Researcher: This site asks an antibody to cover a strand surface where greasy side chains lie beside charged and polar ones, with loops at the edges. The target is a T9SS type A sorting domain-containing protein from Phaeodactylibacter sp.

Target sequence: RHLTVAWAGAVPTGTGHFTLSNMQGQAVWSVTKPSAPEVPLQLPELLPGVYALRVEVEGQIWVERVVIK

Starting Fv: VH: QVQLLESGAVLARPGTSVKISCKASGFTSKYLRIHWVKQRPGQGLEWIGGNDQVFEKSMYDPKFQGRVTITADTSTSTVFMELSSLRSEDTAVYYCAREQFAGLGYWGQGTLVTVSS VL: DIQMTQSPSSLSASVGDRVTITCKASQDISNYLSWYQQKPEKAPKSLIYYADNLADGVPSRFSGSGSGTDYTLTISSLQPEDFATYYCLQMKQPPRTFGGGTKVEIK

A model of the two together, with the target as the first chain:
Amino acid sequence: RHLTVAWAGAVPTGTGHFTLSNMQGQAVWSVTKPSAPEVPLQLPELLPGVYALRVEVEGQIWVERVVIK
Amino acid sequence: QVQLLESGAVLARPGTSVKISCKASGFTSKYLRIHWVKQRPGQGLEWIGGNDQVFEKSMYDPKFQGRVTITADTSTSTVFMELSSLRSEDTAVYYCAREQFAGLGYWGQGTLVTVSS
Amino acid sequence: DIQMTQSPSSLSASVGDRVTITCKASQDISNYLSWYQQKPEKAPKSLIYYADNLADGVPSRFSGSGSGTDYTLTISSLQPEDFATYYCLQMKQPPRTFGGGTKVEIK
């Protein structure tokens, strides 16, 4: 499964840390990638459910819901 | 910029409840994962539980299950911890902390709760 | 539950010494391990996250290493301001668990 992170405003310039966690609070996947206007992510095979994707760059954190069908 | 501000110290009697707050500011997302950490005088750090605002869900260490309630008000970026049936061993400093990548990167200043008869 | 065994519980060292502190998890925590410094009457301060990433503003004499179940915090040349208590924390899964702490004292 593919997911792309795109920035609505200014693109951060630092290294990005991406973590996916499940509703039980377990970290199920993470990756470190350079910042870019669009960052493609290759997710592992995941059980259907709702996950939180956390993106951290230069001390700022964004969190979005990810629904796996 | 990035801050976690906790409510003031509390003096309480055994058997009562206390509710303390943690206000977050300077973060880019309204969805925060906030943790509460206990430290008795001269002792180590102990995780109490946390609130995940994405899932609108709180999780607790079994030692505190049934006595602690962690809630959030996303409109004010504030997380609360309520501890009931207070005992003398609940005298401690209570920290809130915001989860960062694989750690707790931002910490409140701590709230001293003193339980005395 | 994941138990974190931190050692030593205390140590004495001189300025300039190399100091190592270890944490062992009861099961794999996949680098979801962080290190904190705490001075008396102060909140803990983040030092290392995700096993080996230096937190912002932390001096480069601090470093983290390890994987799986075994993790180490190293201070390459101890400074006067480094006398403190250090903790590890696993963030792989709830309940989150701290190591017991390591008090670093002046020799």
């Amino acid at each position: 499964r593919h997911l792309t992170v795109a920035w609505a405003g200014a693109v951060p310039t630092g290294t990005g840390h991406f973590t996916l966690s499940n509703m039980q609070g377990q970290a199920v996947w993470s990756v470190t990638k350079p910042s870019a206007p669009e960052v493609p992510l290759q997710l592992p095979e995941l059980l259907p459910g709702v996950y939180a994707l956390r993106v951290e760059v230069e001390g700022q954190i964004w969190v979005e819901r990810v629904v796996i069908k | 910029q990035v801050q976690l501000l906790e409510s003031g110290a509390v003096l309480a009697r055994p058997g009562t409840s206390v509710k303390i707050s943690c206000k977050a500011s300077g973060f880019t997302s309204k969805y925060l994962r906030i943790h509460w950490v206990k430290q008795r005088p001269g002792q180590g750090l102990e995780w109490i539980g946390g609130n995940d605002q994405v899932f609108e869900k709180s999780m607790y260490d079994p030692k505190f299950q049934g006595r602690v309630t962690i809630t959030a008000d996303t409109s004010t970026s504030t997380v609360f911890m309520e501890l009931s049936s207070l005992r003398s061993e609940d005298t401690a400093v209570y920290y809130c902390a915001r989860e960062q990548f694989a750690g707790l990167g931002y910490w409140g200043q701590g709230t001293l709760v003193t339980v005395s008869s | 539950d994941i138990q974190m065994t931190q050692s030593p519980s205390s140590l004495s060292a001189s300025v300039g010494d190399r100091v190592t502190i270890t944490c062992k998890a009861s099961q794999d925590i996949s680098n979801y391990l962080s290190w904190y410094q705490q001075k008396p009457e102060k909140a803990p301060k983040s030092l290392i996250y995700y096993a080996d990433n230096l937190a912002d503003g932390v001096p480069s004499r601090f470093s983290g290493s390890g994987s799986g179940t075994d993790y180490t915090l190293t201070i390459s040349s101890l400074q006067p301001e480094d006398f403190a208590t250090y903790y590890c924390l696993q963030m792989k899964q709830p309940p989150r668990t701290f190591g017991g702490g390591t008090k670093v004292e002046i020799k």

Modeller: All structures and binding effects here are computed, not measured. H: and L: mark the binder's heavy and light chains, and unprefixed residues are the target's. Numbering is sequential along each chain. The template is the best design so far.

Researcher: True or false: with L:R96Y, in CDR-L3, predicted binding falls below the template's.

Modeller: False; it is about the same. Tyrosine keeps arginine's hydrogen bond to the G25 backbone, so the charge seems dispensable. The template stays.

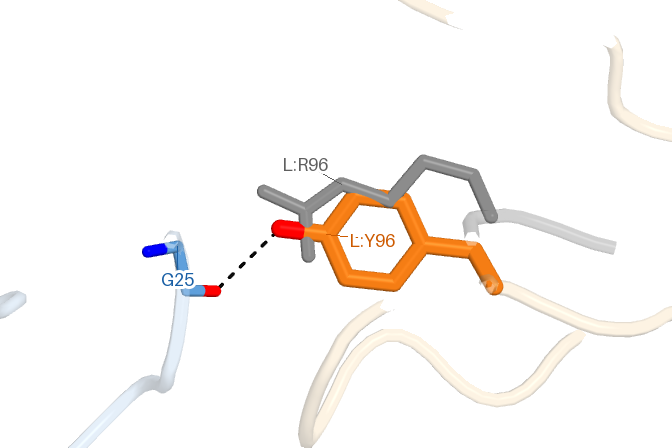
L:R96Y beside G25, with the old side chain gray, the new one orange and target residues blue. In every panel, a dashed line is a polar contact in that particular model; some don't hold up in repeat predictions, and the text doesn't count them.

Researcher: Is L:Q93Y, in the same loop, predicted to bind more strongly or more weakly?

Modeller: Much more weakly. The glutamine lies against Q26 and hydrogen-bonds to it. A bulky ring may not fit there, but the variant has no reliable pose to inspect.

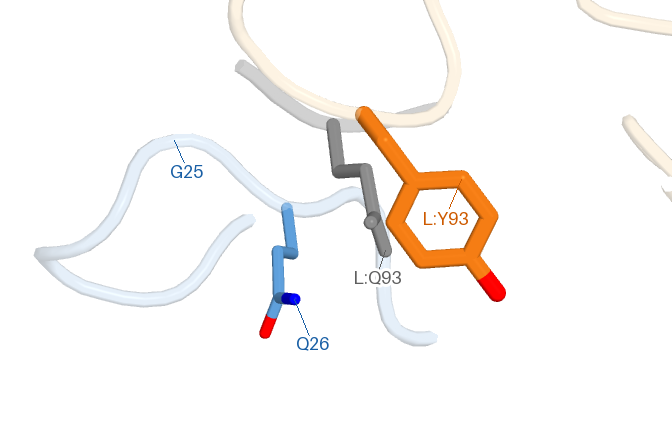
L:Q93Y with G25 and Q26.

Researcher: Are H:Y106F and L:Y32K together expected to increase affinity?

Modeller: No; a large decrease is expected. H:Y106, in CDR-H3, hydrogen-bonds to the G59 backbone, which phenylalanine's side chain cannot do. L:Y32, in CDR-L1, rests against A27 and hydrogen-bonds to S30. No dependable pose emerges, and either change could be responsible.

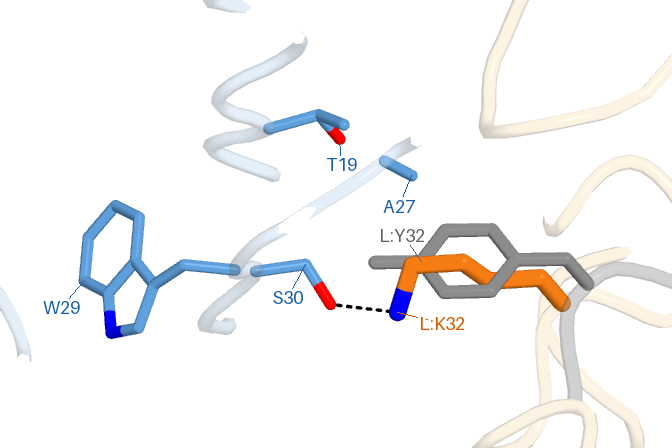
L:Y32K with T19, A27, W29 and S30.

Researcher: True or false: H:R33F, in CDR-H1, weakens predicted binding.

Modeller: False; it improves. Arginine hydrogen-bonded to S21 but sat close to the like-charged R54. Phenylalanine contacts R54, I61 and V63, and H:E99 gains a salt bridge to R54. Removing repulsion while covering greasy surface probably outweighs the lost hydrogen bond. This becomes the template.

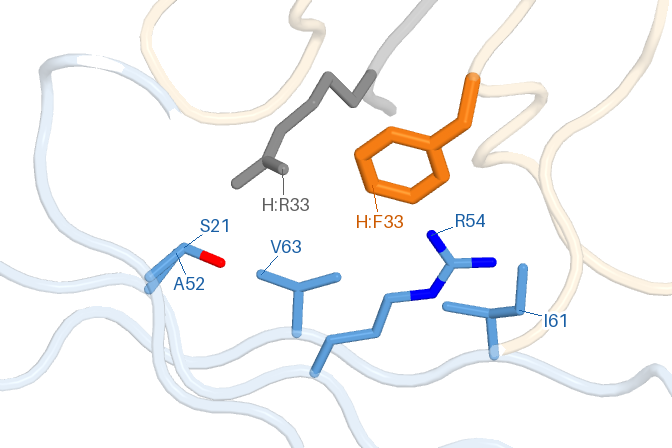
H:R33F with S21, A52, R54, I61 and V63.

Researcher: Does H:F55Y, in CDR-H2, make a stronger or weaker binder?

Modeller: Weaker, by prediction. Phenylalanine nestles against M23, V50, Y51 and A52. The variant docks differently, with tyrosine against H17 and hydrogen-bonded to the backbones of F18 and V31. The original, largely nonpolar patch may have no welcome for a hydroxyl.

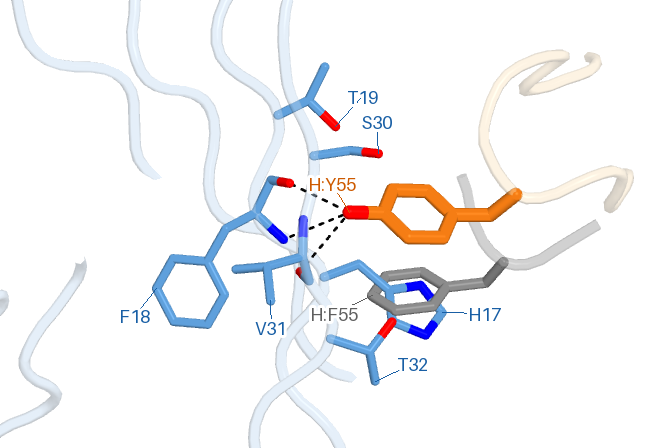
H:F55Y with H17, F18, T19, S30, V31 and T32, the old binder laid onto the new pose.

Researcher: Should we expect higher affinity from L:Y32M with L:P94D?

Modeller: No; a steep drop is expected. Methionine cannot reproduce the tyrosine's hydrogen bond to S30, and aspartate puts a charge where a rigid CDR-L3 proline met G25. The pose is too uncertain to interpret, and the two effects cannot be separated.

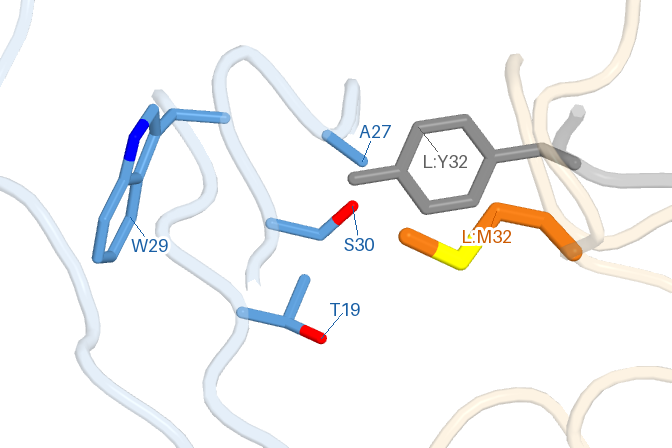
L:Y32M with T19, A27, W29 and S30.

Researcher: True or false: H:F55L plus L:Y50R is predicted to bind less well than the template.

Modeller: True. Leucine keeps M23 and A52 but loses V50 and Y51. In CDR-L2, tyrosine's hydrogen bond to S30 gives way to one from arginine to T32, and the binder shifts. Thinner packing may contribute, though both changes are in play.

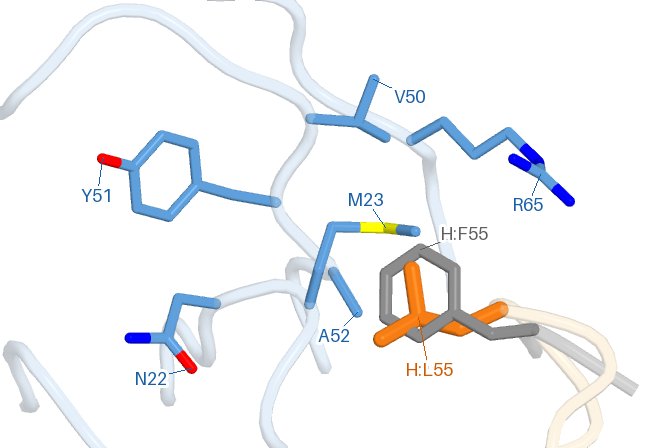
H:F55L with N22, M23, V50, Y51, A52 and R65.

Researcher: And H:F55L alone: stronger or weaker than the template?

Modeller: Far weaker in the model. The binder adopts another pose, with leucine against H17 instead of the M23 patch. Hydrophobicity alone seems insufficient without the ring's shape. L:Y50R apparently softened this loss, though the contacts don't establish how.

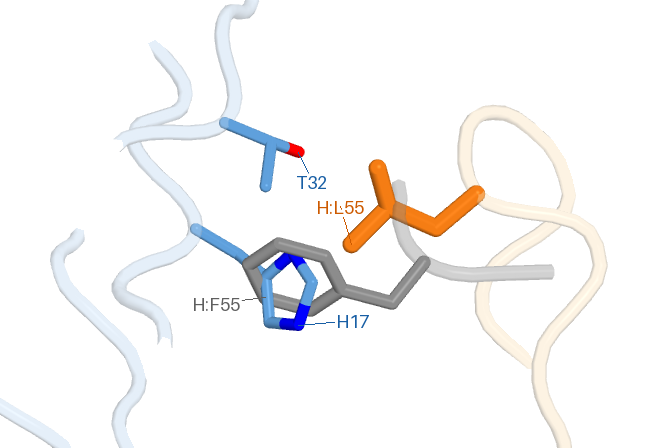
H:F55L with H17 and T32, the old binder laid onto the new pose.

Researcher: Is H:F33V with L:K92I expected to raise affinity?

Modeller: No; a decrease is expected. Valine only grazes R54 and misses I61 and V63, while H:E99 loses its backbone hydrogen bond to R54. Isoleucine, in CDR-L3, keeps the backbone-to-backbone bond with A27 but drops lysine's additional bond there. Valine looks too short, but either loss could matter.

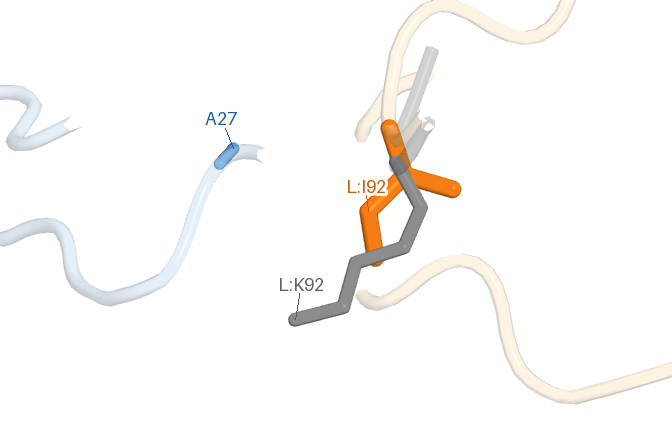
L:K92I beside A27.

Researcher: True or false: H:A102M with L:M91Y lowers predicted affinity.

Modeller: False; it rises. In CDR-H3, alanine had no lasting contact, whereas methionine reaches T19 and R54, plausibly filling spare space. Position L:91 has no persistent target contact before or after, but could act indirectly. L:Y32 gains a hydrogen bond to the S30 backbone, while L:Y50 trades its S30 bond for packing. Both changes enter the template and share the credit.

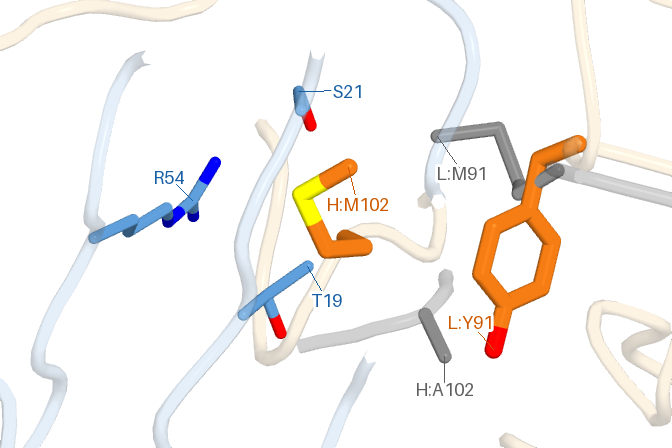
H:A102M and L:M91Y with T19, S21 and R54.

Researcher: Is the variant with H:F55A and L:Y50F stronger or weaker?

Modeller: It is predicted to be much weaker. Alanine removes the ring that met M23, V50, A52 and R65, while L:Y50, beside S30, loses only its hydroxyl. Earlier trials make H:F55A the likelier cause, but there is no trustworthy pose to check.

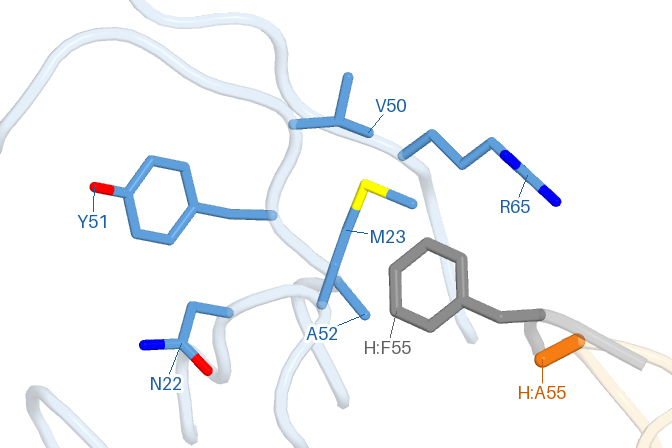
H:F55A with N22, M23, V50, Y51, A52 and R65, the variant laid onto the earlier design's pose.

Researcher: Would H:Y31K with H:F101G be expected to increase affinity?

Modeller: No; the prediction is a decrease. In CDR-H1, lysine keeps tyrosine's contact with V63 but loses I61. In CDR-H3, glycine retains the backbone hydrogen bond to E56 but has no ring to lay against H17 and E56. Lost packing and a floppier loop are plausible causes, neither isolated.

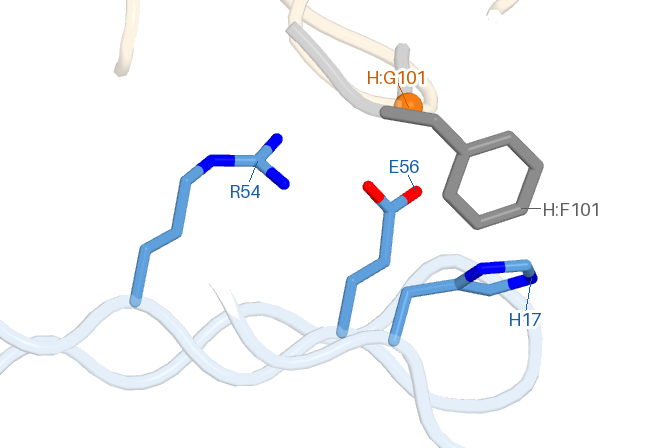
H:F101G with H17, R54 and E56.

Researcher: True or false: H:Y31R, H:S58A and H:Q100R together weaken modelled binding.

Modeller: False; they strengthen it. H:Q100 only brushed R54 and E56, whereas arginine forms a salt bridge with E56. H:R31 gives up the tyrosine's packing and just skims V63, and H:58, in CDR-H2, makes no steady contact either way. The charge pair is the likeliest explanation, though it isn't tested alone. All three join the template.

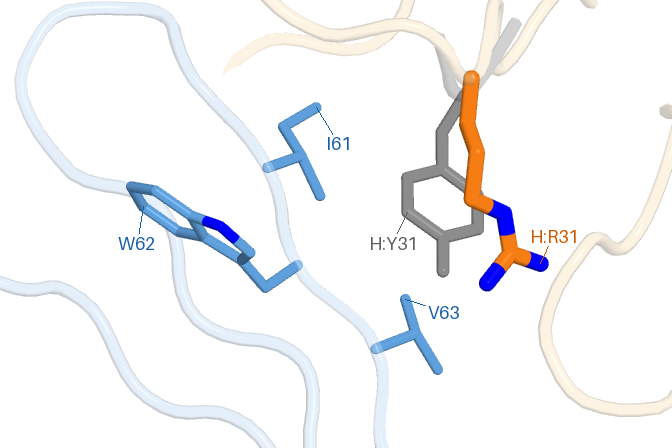
H:Y31R with I61, W62 and V63.

Researcher: Is L:Y32S a stronger or weaker binder?

Modeller: Much weaker, as computed. Tyrosine lies against A27 and S30 and hydrogen-bonds to S30's side chain and backbone. Serine has a hydroxyl too, but hardly reaches A27 and loses S30. The ring probably both supplies packing and positions the hydroxyl, consistent with the losses when lysine or methionine sat here.

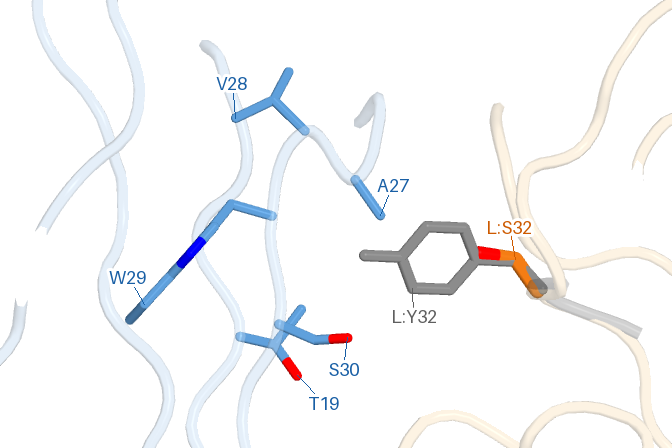
L:Y32S with T19, A27, V28, W29 and S30.

Researcher: Is an affinity gain expected from H:R98Y with L:Y49N?

Modeller: No; a large decrease is expected. H:R98, in CDR-H3, only grazed G59 and I61, and tyrosine still grazes I61. Asparagine loses the framework tyrosine's faint touch on H17. Those small differences hardly explain it. However, H:M102 moves from T19 and R54 to H17, and L:Y32 loses its bond to the S30 backbone, suggesting that one or both original residues support the loops.

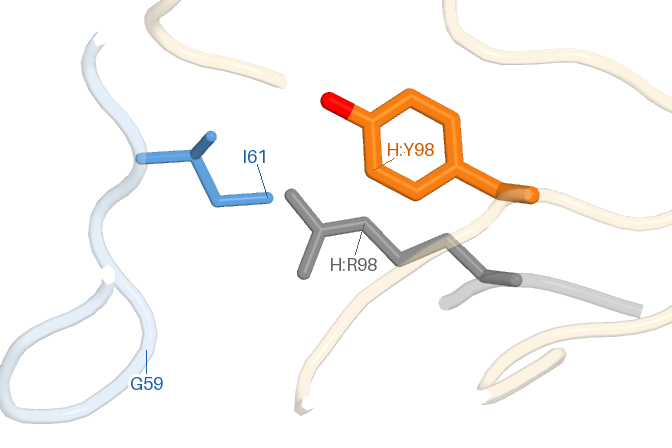
H:R98Y with G59 and I61.

Researcher: Which design comes out best overall?

Modeller: The one carrying H:Y31R, H:R33F, H:S58A, H:Q100R, H:A102M and L:M91Y. Its modelled interface is confident, and its predicted binding is far better than the starting design's.

Final Fv: VH: QVQLLESGAVLARPGTSVKISCKASGFTSKRLFIHWVKQRPGQGLEWIGGNDQVFEKAMYDPKFQGRVTITADTSTSTVFMELSSLRSEDTAVYYCARERFMGLGYWGQGTLVTVSS VL: DIQMTQSPSSLSASVGDRVTITCKASQDISNYLSWYQQKPEKAPKSLIYYADNLADGVPSRFSGSGSGTDYTLTISSLQPEDFATYYCLQYKQPPRTFGGGTKVEIK

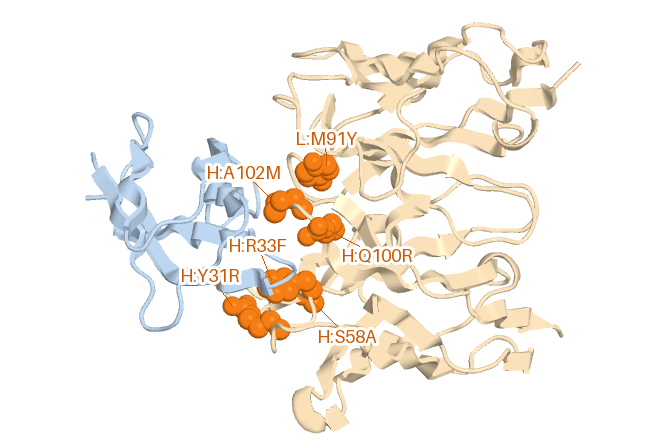
The final complex, with the target pale blue, the binder pale orange and side chains that differ from the start as orange spheres.

Researcher: So what does this target want from a binder?

Modeller: The predictions favor phenylalanine at H:55 against M23, V50, Y51 and A52, phenylalanine at H:33 over I61 and V63, and tyrosine at L:32 against A27 and S30. Glutamine at L:93 suits Q26. In CDR-H3 they favor complementary charges, H:E99 for R54 and H:R100 for E56. With less certainty, since these were changed only in combination, they favor a ring at H:101 by H17 and a long nonpolar side chain at H:102 by T19.

They argue against a positive charge at H:33 beside R54, a smaller or hydroxyl-bearing residue at H:55, a short one at L:32 and tyrosine at L:93. They also suggest caution with H:R98 and L:Y49, whose light contact with the target may understate their role.